Student: A loop proline, with a histidine from another loop nearby, marks one end of this site on an S24/S26 family peptidase from an unclassified Pseudarthrobacter.

The target sequence is: MIMFARVSTYRPGPGSSGAPSDETVKRVLGLPGCLGIYYLLGKDNKSLSITLWGDEEALAGSKQQADKIRAETSAEQHMQILGVEEFEVLTQQLAD

The starting minibinder, of 91 residues, is: MSEEELRELLRKYGFTEEEIEYIVWYVNNIATKIAELKEAIEDLKTSGGPNKPDIIELIIVDIALILKASADIASIIENRMKKLATGESSS

Structure prediction before any mutation:
Amino acid sequence: MIMFARVSTYRPGPGSSGAPSDETVKRVLGLPGCLGIYYLLGKDNKSLSITLWGDEEALAGSKQQADKIRAETSAEQHMQILGVEEFEVLTQQLAD
Amino acid sequence: MSEEELRELLRKYGFTEEEIEYIVWYVNNIATKIAELKEAIEDLKTSGGPNKPDIIELIIVDIALILKASADIASIIENRMKKLATGESSS
Repeated sequence: MIMFARVSTYRPGPGSSGAPSDETVKRVLGLPGCLGIYYLLGKDNKSLSITLWGDEEALAGSKQQADKIRAETSAEQHMQILGVEEFEVLTQQLAD
Repeated sequence: MSEEELRELLRKYGFTEEEIEYIVWYVNNIATKIAELKEAIEDLKTSGGPNKPDIIELIIVDIALILKASADIASIIENRMKKLATGESSS
């Protein structure tokens, strides 16, 4: 079901909450094949966005639009993009 | 110039810590957008036809964001220089 993830790493800047707007979340979830999103805030002024995809074609096909969304929203929210990496999900398990 | 050298220079010229944090953020944002722009240009050289319009759109977006960030830096500097000229005359 969930087979792939794209992980974007950010450093929140001045005036940033480190959290996406509702609009940004809707734009990402509207990308074909996107199954979900997590935003995480770390202790060392770092945040992560994790988008989840059902197959490699959906992940690859979303690249340009995801890059555009990230460029626009990180600039609007004063978040520095530190990196973008893609992963295959080897294990998925939630309690109960 | 390192990020810390930039901060020290701005302090020397009388910028507030808040102004410095925004300038540093915009400079880093420009650098990131330039790197992404370079990657998009390489993608355009190797991309098939269906992907080219999206890559071109990203290039346009990155250029626009670089210009906006540059203008924001210029605005902070102009406002600081105006305040120094009107209320904090040079020694």

How do they meet?

Tutor: The binder's second helix runs from that pair, target P14 and H78, past the strand carrying Q80. Its third helix lies against the target's helical residues from Q64 to A75. Every structure and outcome here is computed, and none is measured. Each mutant is compared with the parent, meaning the best design so far.

Student: Binder E36, in the second helix, sits near the like charge of target D67. What does E36R do?

Tutor: The modelled interface deteriorates sharply, and the binder no longer has a reliable predicted placement. Reversing the charge might be expected to relieve repulsion, but perhaps arginine is too bulky here. There are no trustworthy contacts to settle it.

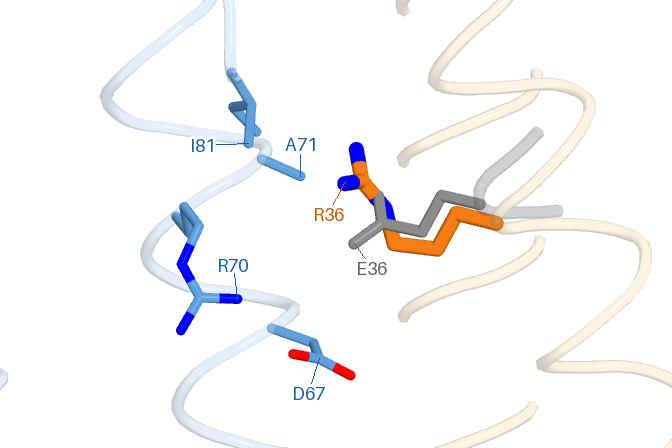
E36R is shown with the old side chain gray, the new one orange, and target D67, R70, A71 and I81 blue. Each close-up shows one of several predicted models, with close polar atoms joined by dashes; the text goes by what most predictions agree on, which may be fewer bonds.

Student: On the same helix, binder Y22 rests against target P14 and H78. What about Y22D?

Tutor: A large deterioration follows, with no convincing model of the complex. Proline and histidine both offer ring faces to an aromatic side chain, and a short, charged aspartate is probably a poor partner for them.

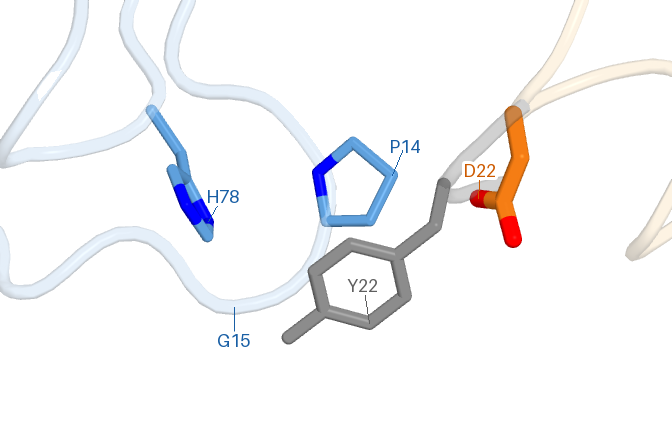
Y22D appears beside target P14, G15 and H78.

Student: Binder E57, in the third helix, lies along target K68 and forms a salt bridge with it. How does E57Q fare?

Tutor: The modelled interface deteriorates, and the binder's position becomes uncertain. Glutamine has nearly the shape of glutamate but is neutral, which suggests that the charge facing the lysine matters.

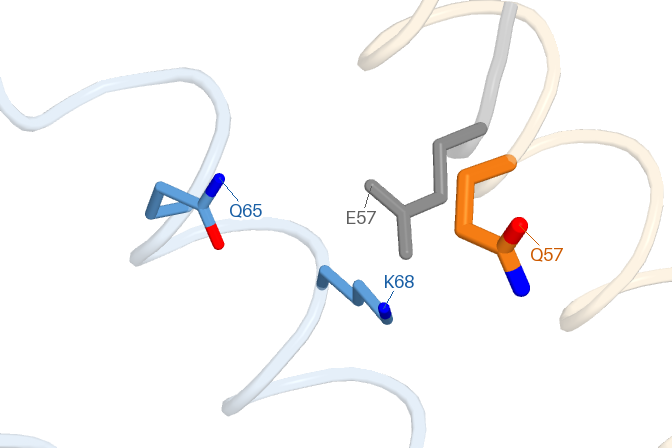
E57Q is drawn with target Q65 and K68.

Student: Back at the tyrosine that meets target P14 and H78, what happens with Y22I?

Tutor: Here the modelled interface deteriorates greatly, leaving no dependable arrangement of the chains. Hydrophobicity alone seems insufficient, since branched isoleucine lacks tyrosine's reach and flat face.

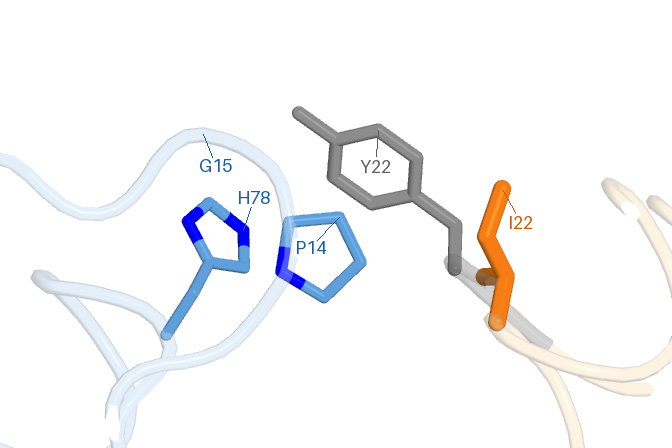
Target P14, G15 and H78 accompany Y22I.

Student: Binder D62, in the third helix, only grazes target A71. What comes of D62L?

Tutor: The modelled interface improves, and this mutant becomes the parent. Leucine also just brushes A71, so direct contact hardly explains the gain. Elsewhere, binder E39 gains a salt bridge to target K63, and binder E36 is no longer close to target D67. Removing a charge beside a nonpolar patch may help the helices settle.

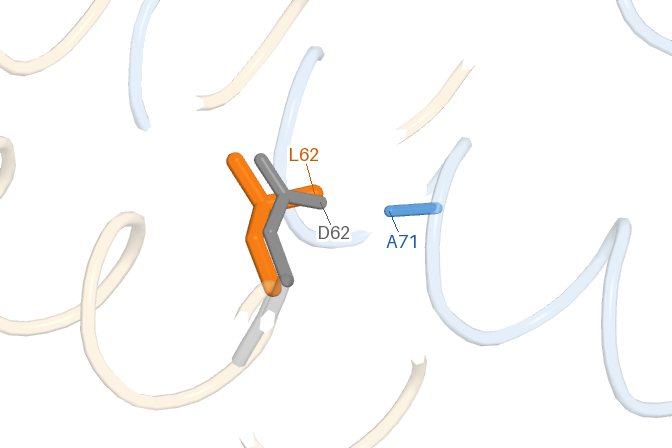
D62L is shown near target A71.

Student: Binder Y22 contacts target P14 and H78, while K33, further along the second helix, leans on target A71. What if Y22E and K33M come together?

Tutor: The modelled interface holds about level, so neither is kept. E22 scarcely reaches H78, and M33 has no lasting contact. Binder Y26 now meets H78, while binder W25 and T32 lose their hydrogen bonds to the target. One substitution could be offsetting the other, but their effects cannot be separated.

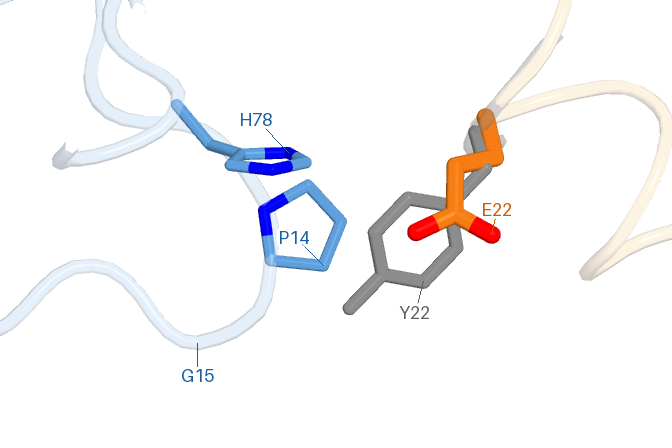
Y22E is pictured with target P14, G15 and H78.

Student: And Y22M alone, replacing the ring against target P14 and H78?

Tutor: That makes the modelled interface deteriorate. Methionine keeps only a glancing contact with P14, so a flexible chain appears not to replace the ring. No single substitution tried here matches tyrosine.

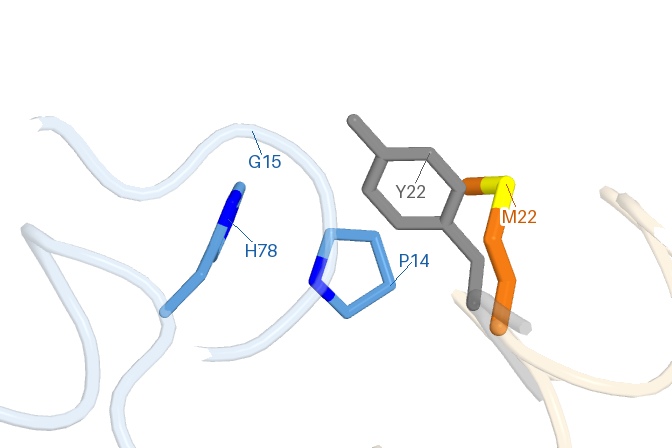
Y22M is seen alongside target P14, G15 and H78.

Student: What does K33F do to the binder lysine lying against target A71?

Tutor: With it the modelled interface improves, and F33 joins L62 in the parent. Phenylalanine still covers A71, and a nonpolar ring plausibly suits that methyl group better than a charged side chain. Binder W25 gains target G13 and binder N28 gains target Q80, although W25 leaves target M79 and the hydrogen bonds from W25 and T32 disappear.

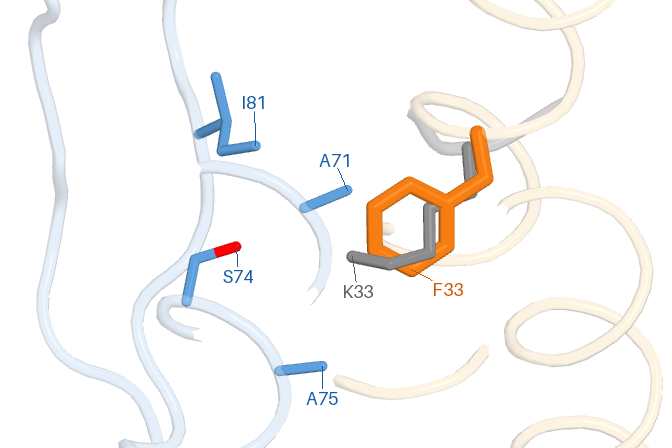
K33F is displayed with target A71, S74, A75 and I81.

Student: Binder L58, in the third helix, nestles among target Q64, D67 and K68. How does L58W turn out?

Tutor: The modelled interface deteriorates severely, and no credible docking remains. Leucine probably fills a snug space against the target helix, where the much larger indole cannot fit.

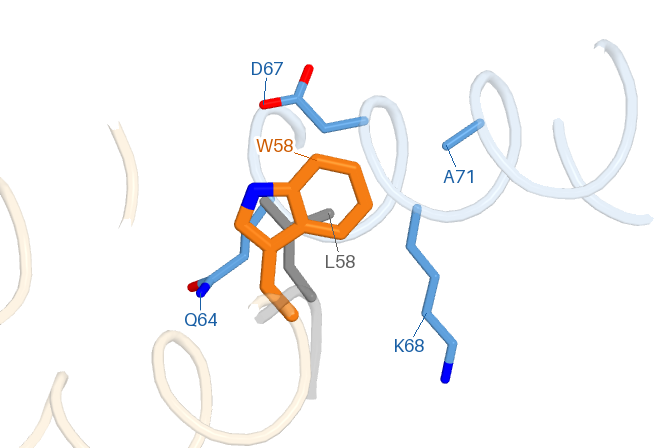
L58W is shown among target Q64, D67, K68 and A71.

Student: Binder N28, in the second helix, touches target Q80. What about N28K?

Tutor: The modelled interface is essentially unchanged, and the parent keeps asparagine. Lysine also lies against Q80, and binder F33 picks up target A75. This contact seems undemanding about which polar side chain supplies it.

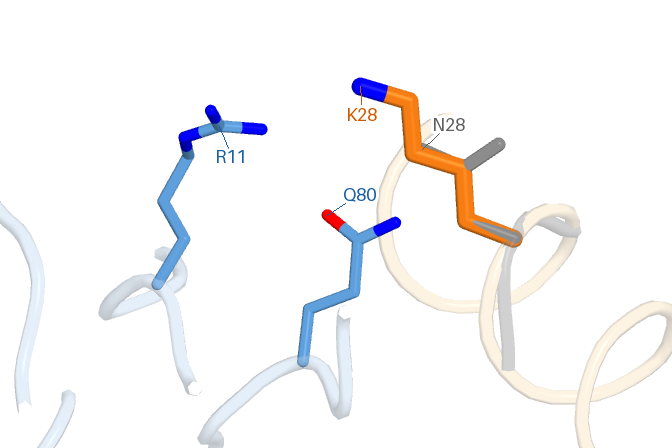
N28K appears with target R11 and Q80.

Student: Binder W25, also in the second helix, spans target G13, P14, A75 and H78. What follows from W25S?

Tutor: The modelled interface deteriorates. Serine retains only P14. Binder Y22 and Y26 pick up target H78, and binder T32 meets target I81, but these additions apparently cannot make up for a broad ring bridging the loops.

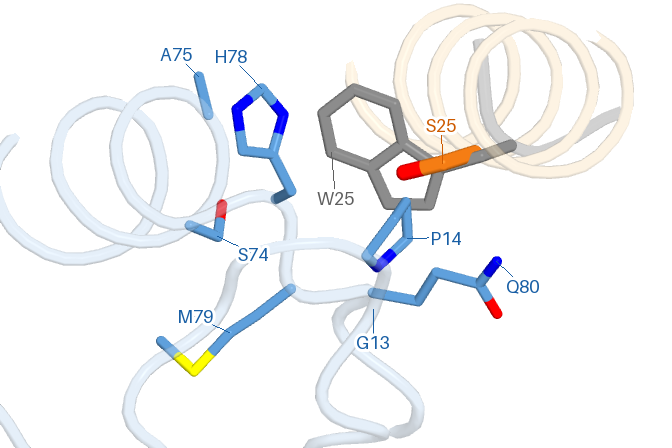
W25S is drawn with target residues including G13, P14, A75 and H78.

Student: Suppose the leucine among target Q64, D67 and K68 takes the substitution L58T?

Tutor: There is a steep deterioration in the modelled interface. Threonine makes a hydrogen bond to the Q64 backbone but gives up leucine's packing, and binder D54 loses a hydrogen bond to target Q65. Together with the tryptophan result, this points to a need for a medium-sized nonpolar side chain.

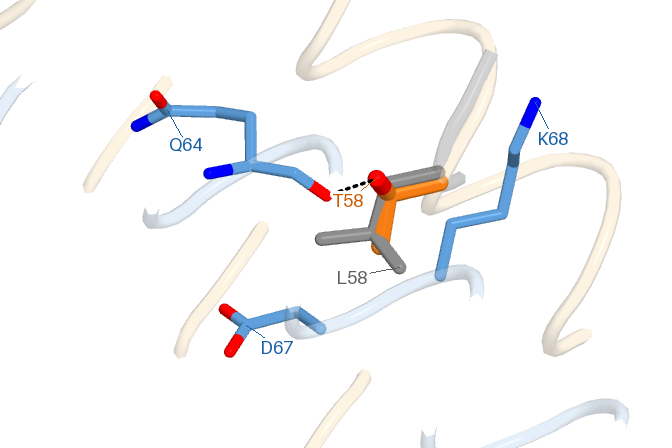
Target Q64, D67 and K68 are shown around L58T.

Student: How about W25Y, at the tryptophan covering target G13, P14, A75 and H78?

Tutor: The modelled interface stays much as it is, so the parent stands. Tyrosine keeps G13, P14 and H78 and trades A75 for Q80, while the hydrogen bond from binder D54 to target Q65 goes. A smaller aromatic ring seems able to do the job that serine cannot.

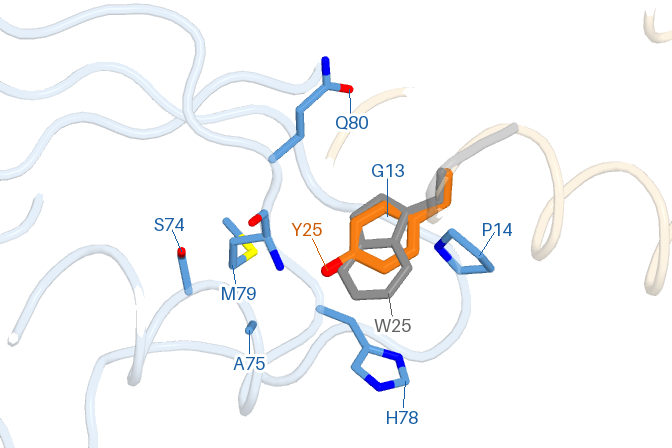
W25Y is pictured with target residues including G13, P14, H78 and Q80.

Student: Binder W25 still has those contacts, and binder N29, a turn away, skims target M79 and Q80. What do W25F and N29Q do together?

Tutor: The modelled interface improves, and both pass into the parent. F25 lies against target G13, P14, H78, M79 and Q80. Q29 reaches target A75 and uses its own backbone to hydrogen-bond with Q80. Binder T32 regains its bond to Q80 and F33 adds A75, while binder N28 leaves Q80 and D54 loses its bond to target Q65. The smaller ring and longer amide may fit well together, but neither can be credited alone.

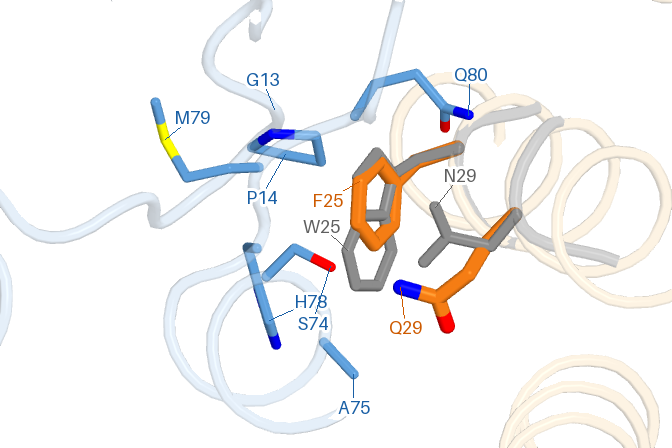
W25F and N29Q are shown with target G13, P14, S74, A75, H78, M79 and Q80.

Student: Binder D43, in the second helix, has a salt bridge with target K63. What is the effect of D43N?

Tutor: Little changes in the quality of the modelled interface, and aspartate stays. Asparagine loses the bridge and only brushes target K63 and Q64. Binder E39 also pairs with K63, which may make this charge dispensable.

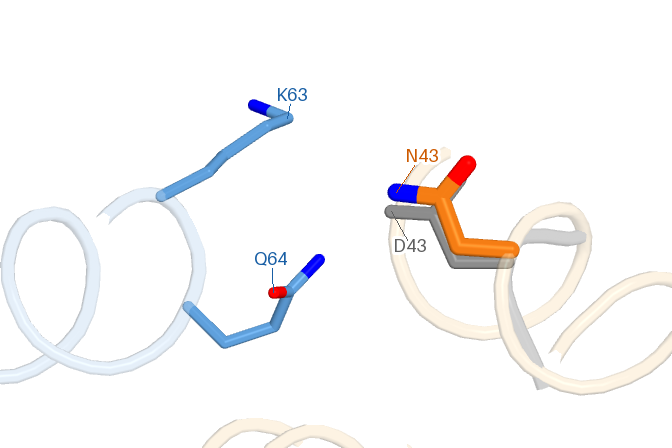
D43N is seen beside target K63 and Q64.

Student: In this parent, binder E36 makes only faint contact with target A71 and I81. And E36D?

Tutor: The modelled interface comes out about even, so the substitution is not carried forward. The shorter aspartate has no persistent target contact, suggesting that those light touches contribute little.

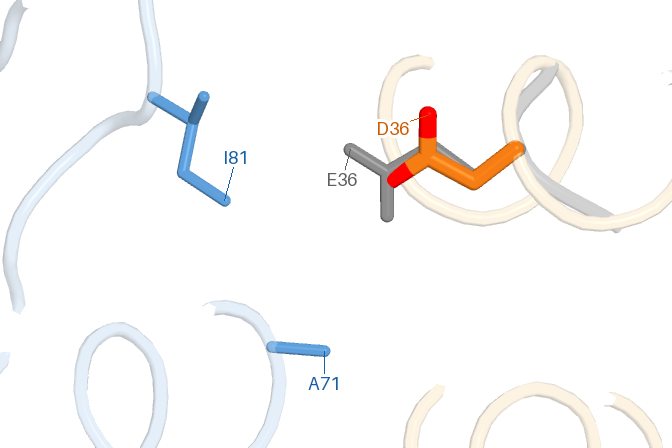
E36D is displayed near target A71 and I81.

Student: Binder F25 covers target G13, P14 and H78 through Q80, and binder L65, in the third helix, sits on target A71. What happens with F25Y plus L65I?

Tutor: The modelled interface neither improves nor deteriorates appreciably, and the parent is retained. Y25 keeps all those partners except M79, while I65 touches target A71 and A75. Binder Q29 and F33 let go of A75, and F33 gains target I81. Both substitutions preserve the side chain's character, which probably explains why the pair is tolerated.

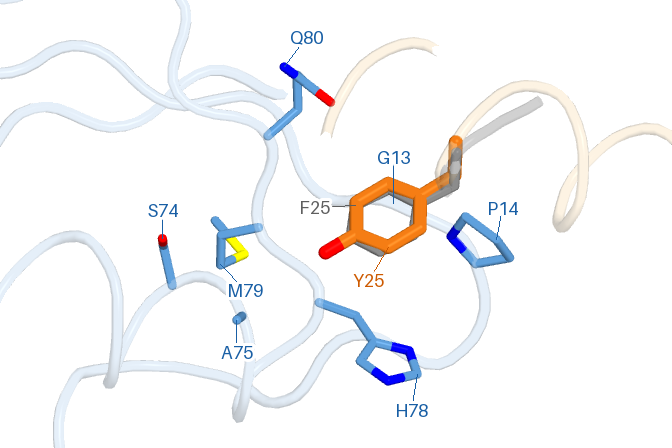
F25Y appears with target residues including G13, P14, H78, M79 and Q80.

Student: What does L65D do to that same binder leucine on target A71?

Tutor: The modelled interface deteriorates heavily. Aspartate lies against target A75 instead, and binder F33 loses A71. Binder Q29 swaps its earlier contacts for hydrogen bonds to the backbone of target S74 and M79, and binder T32 meets target I81. The likely cost is putting a carboxylate against alanines, whose methyl groups cannot replace the water it sheds.

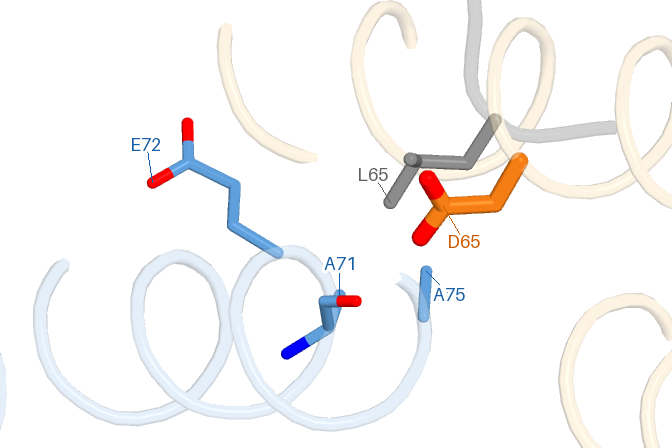
L65D is drawn with target A71, E72 and A75.

Student: Which design is best overall?

Tutor: It is the one carrying D62L, K33F, W25F and N29Q. Its modelled interface is greatly improved over the start and is predicted with confidence.

Its sequence is: MSEEELRELLRKYGFTEEEIEYIVFYVNQIATFIAELKEAIEDLKTSGGPNKPDIIELIIVLIALILKASADIASIIENRMKKLATGESSS

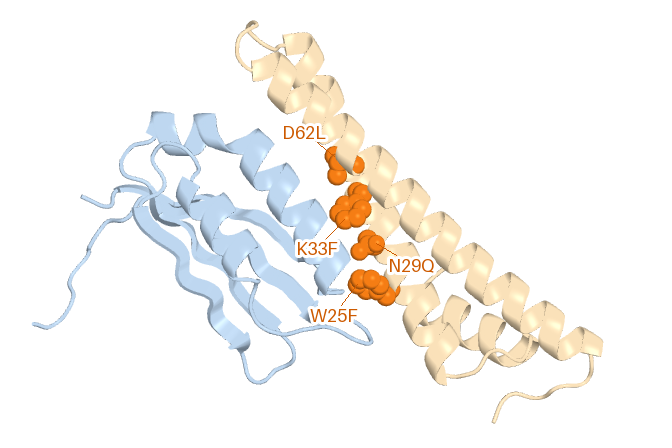
The whole final complex shows the target in pale blue, the binder in pale orange, and side chains differing from the start as orange spheres.

Student: So what does this target want from a binder?

Tutor: The predictions favor aromatic rings at binder positions 22 and 25, by the target's P14 and H78 loops. Tyrosine suits 22, while 25 accepts several rings, with the best design pairing F25 with Q29. Around target A71 and A75, they favor nonpolar binder residues: F33, L62 and an aliphatic side chain at 65. Binder position 58 does best with leucine against the target helix, and 57 with a negative charge facing target K68, whereas the charge at binder 43 seems optional with E39 present.

They argue against giving up the ring at binder 22 or 25, making 58 much bulkier or small and polar, neutralizing 57, and placing arginine at 36 or aspartate at 65.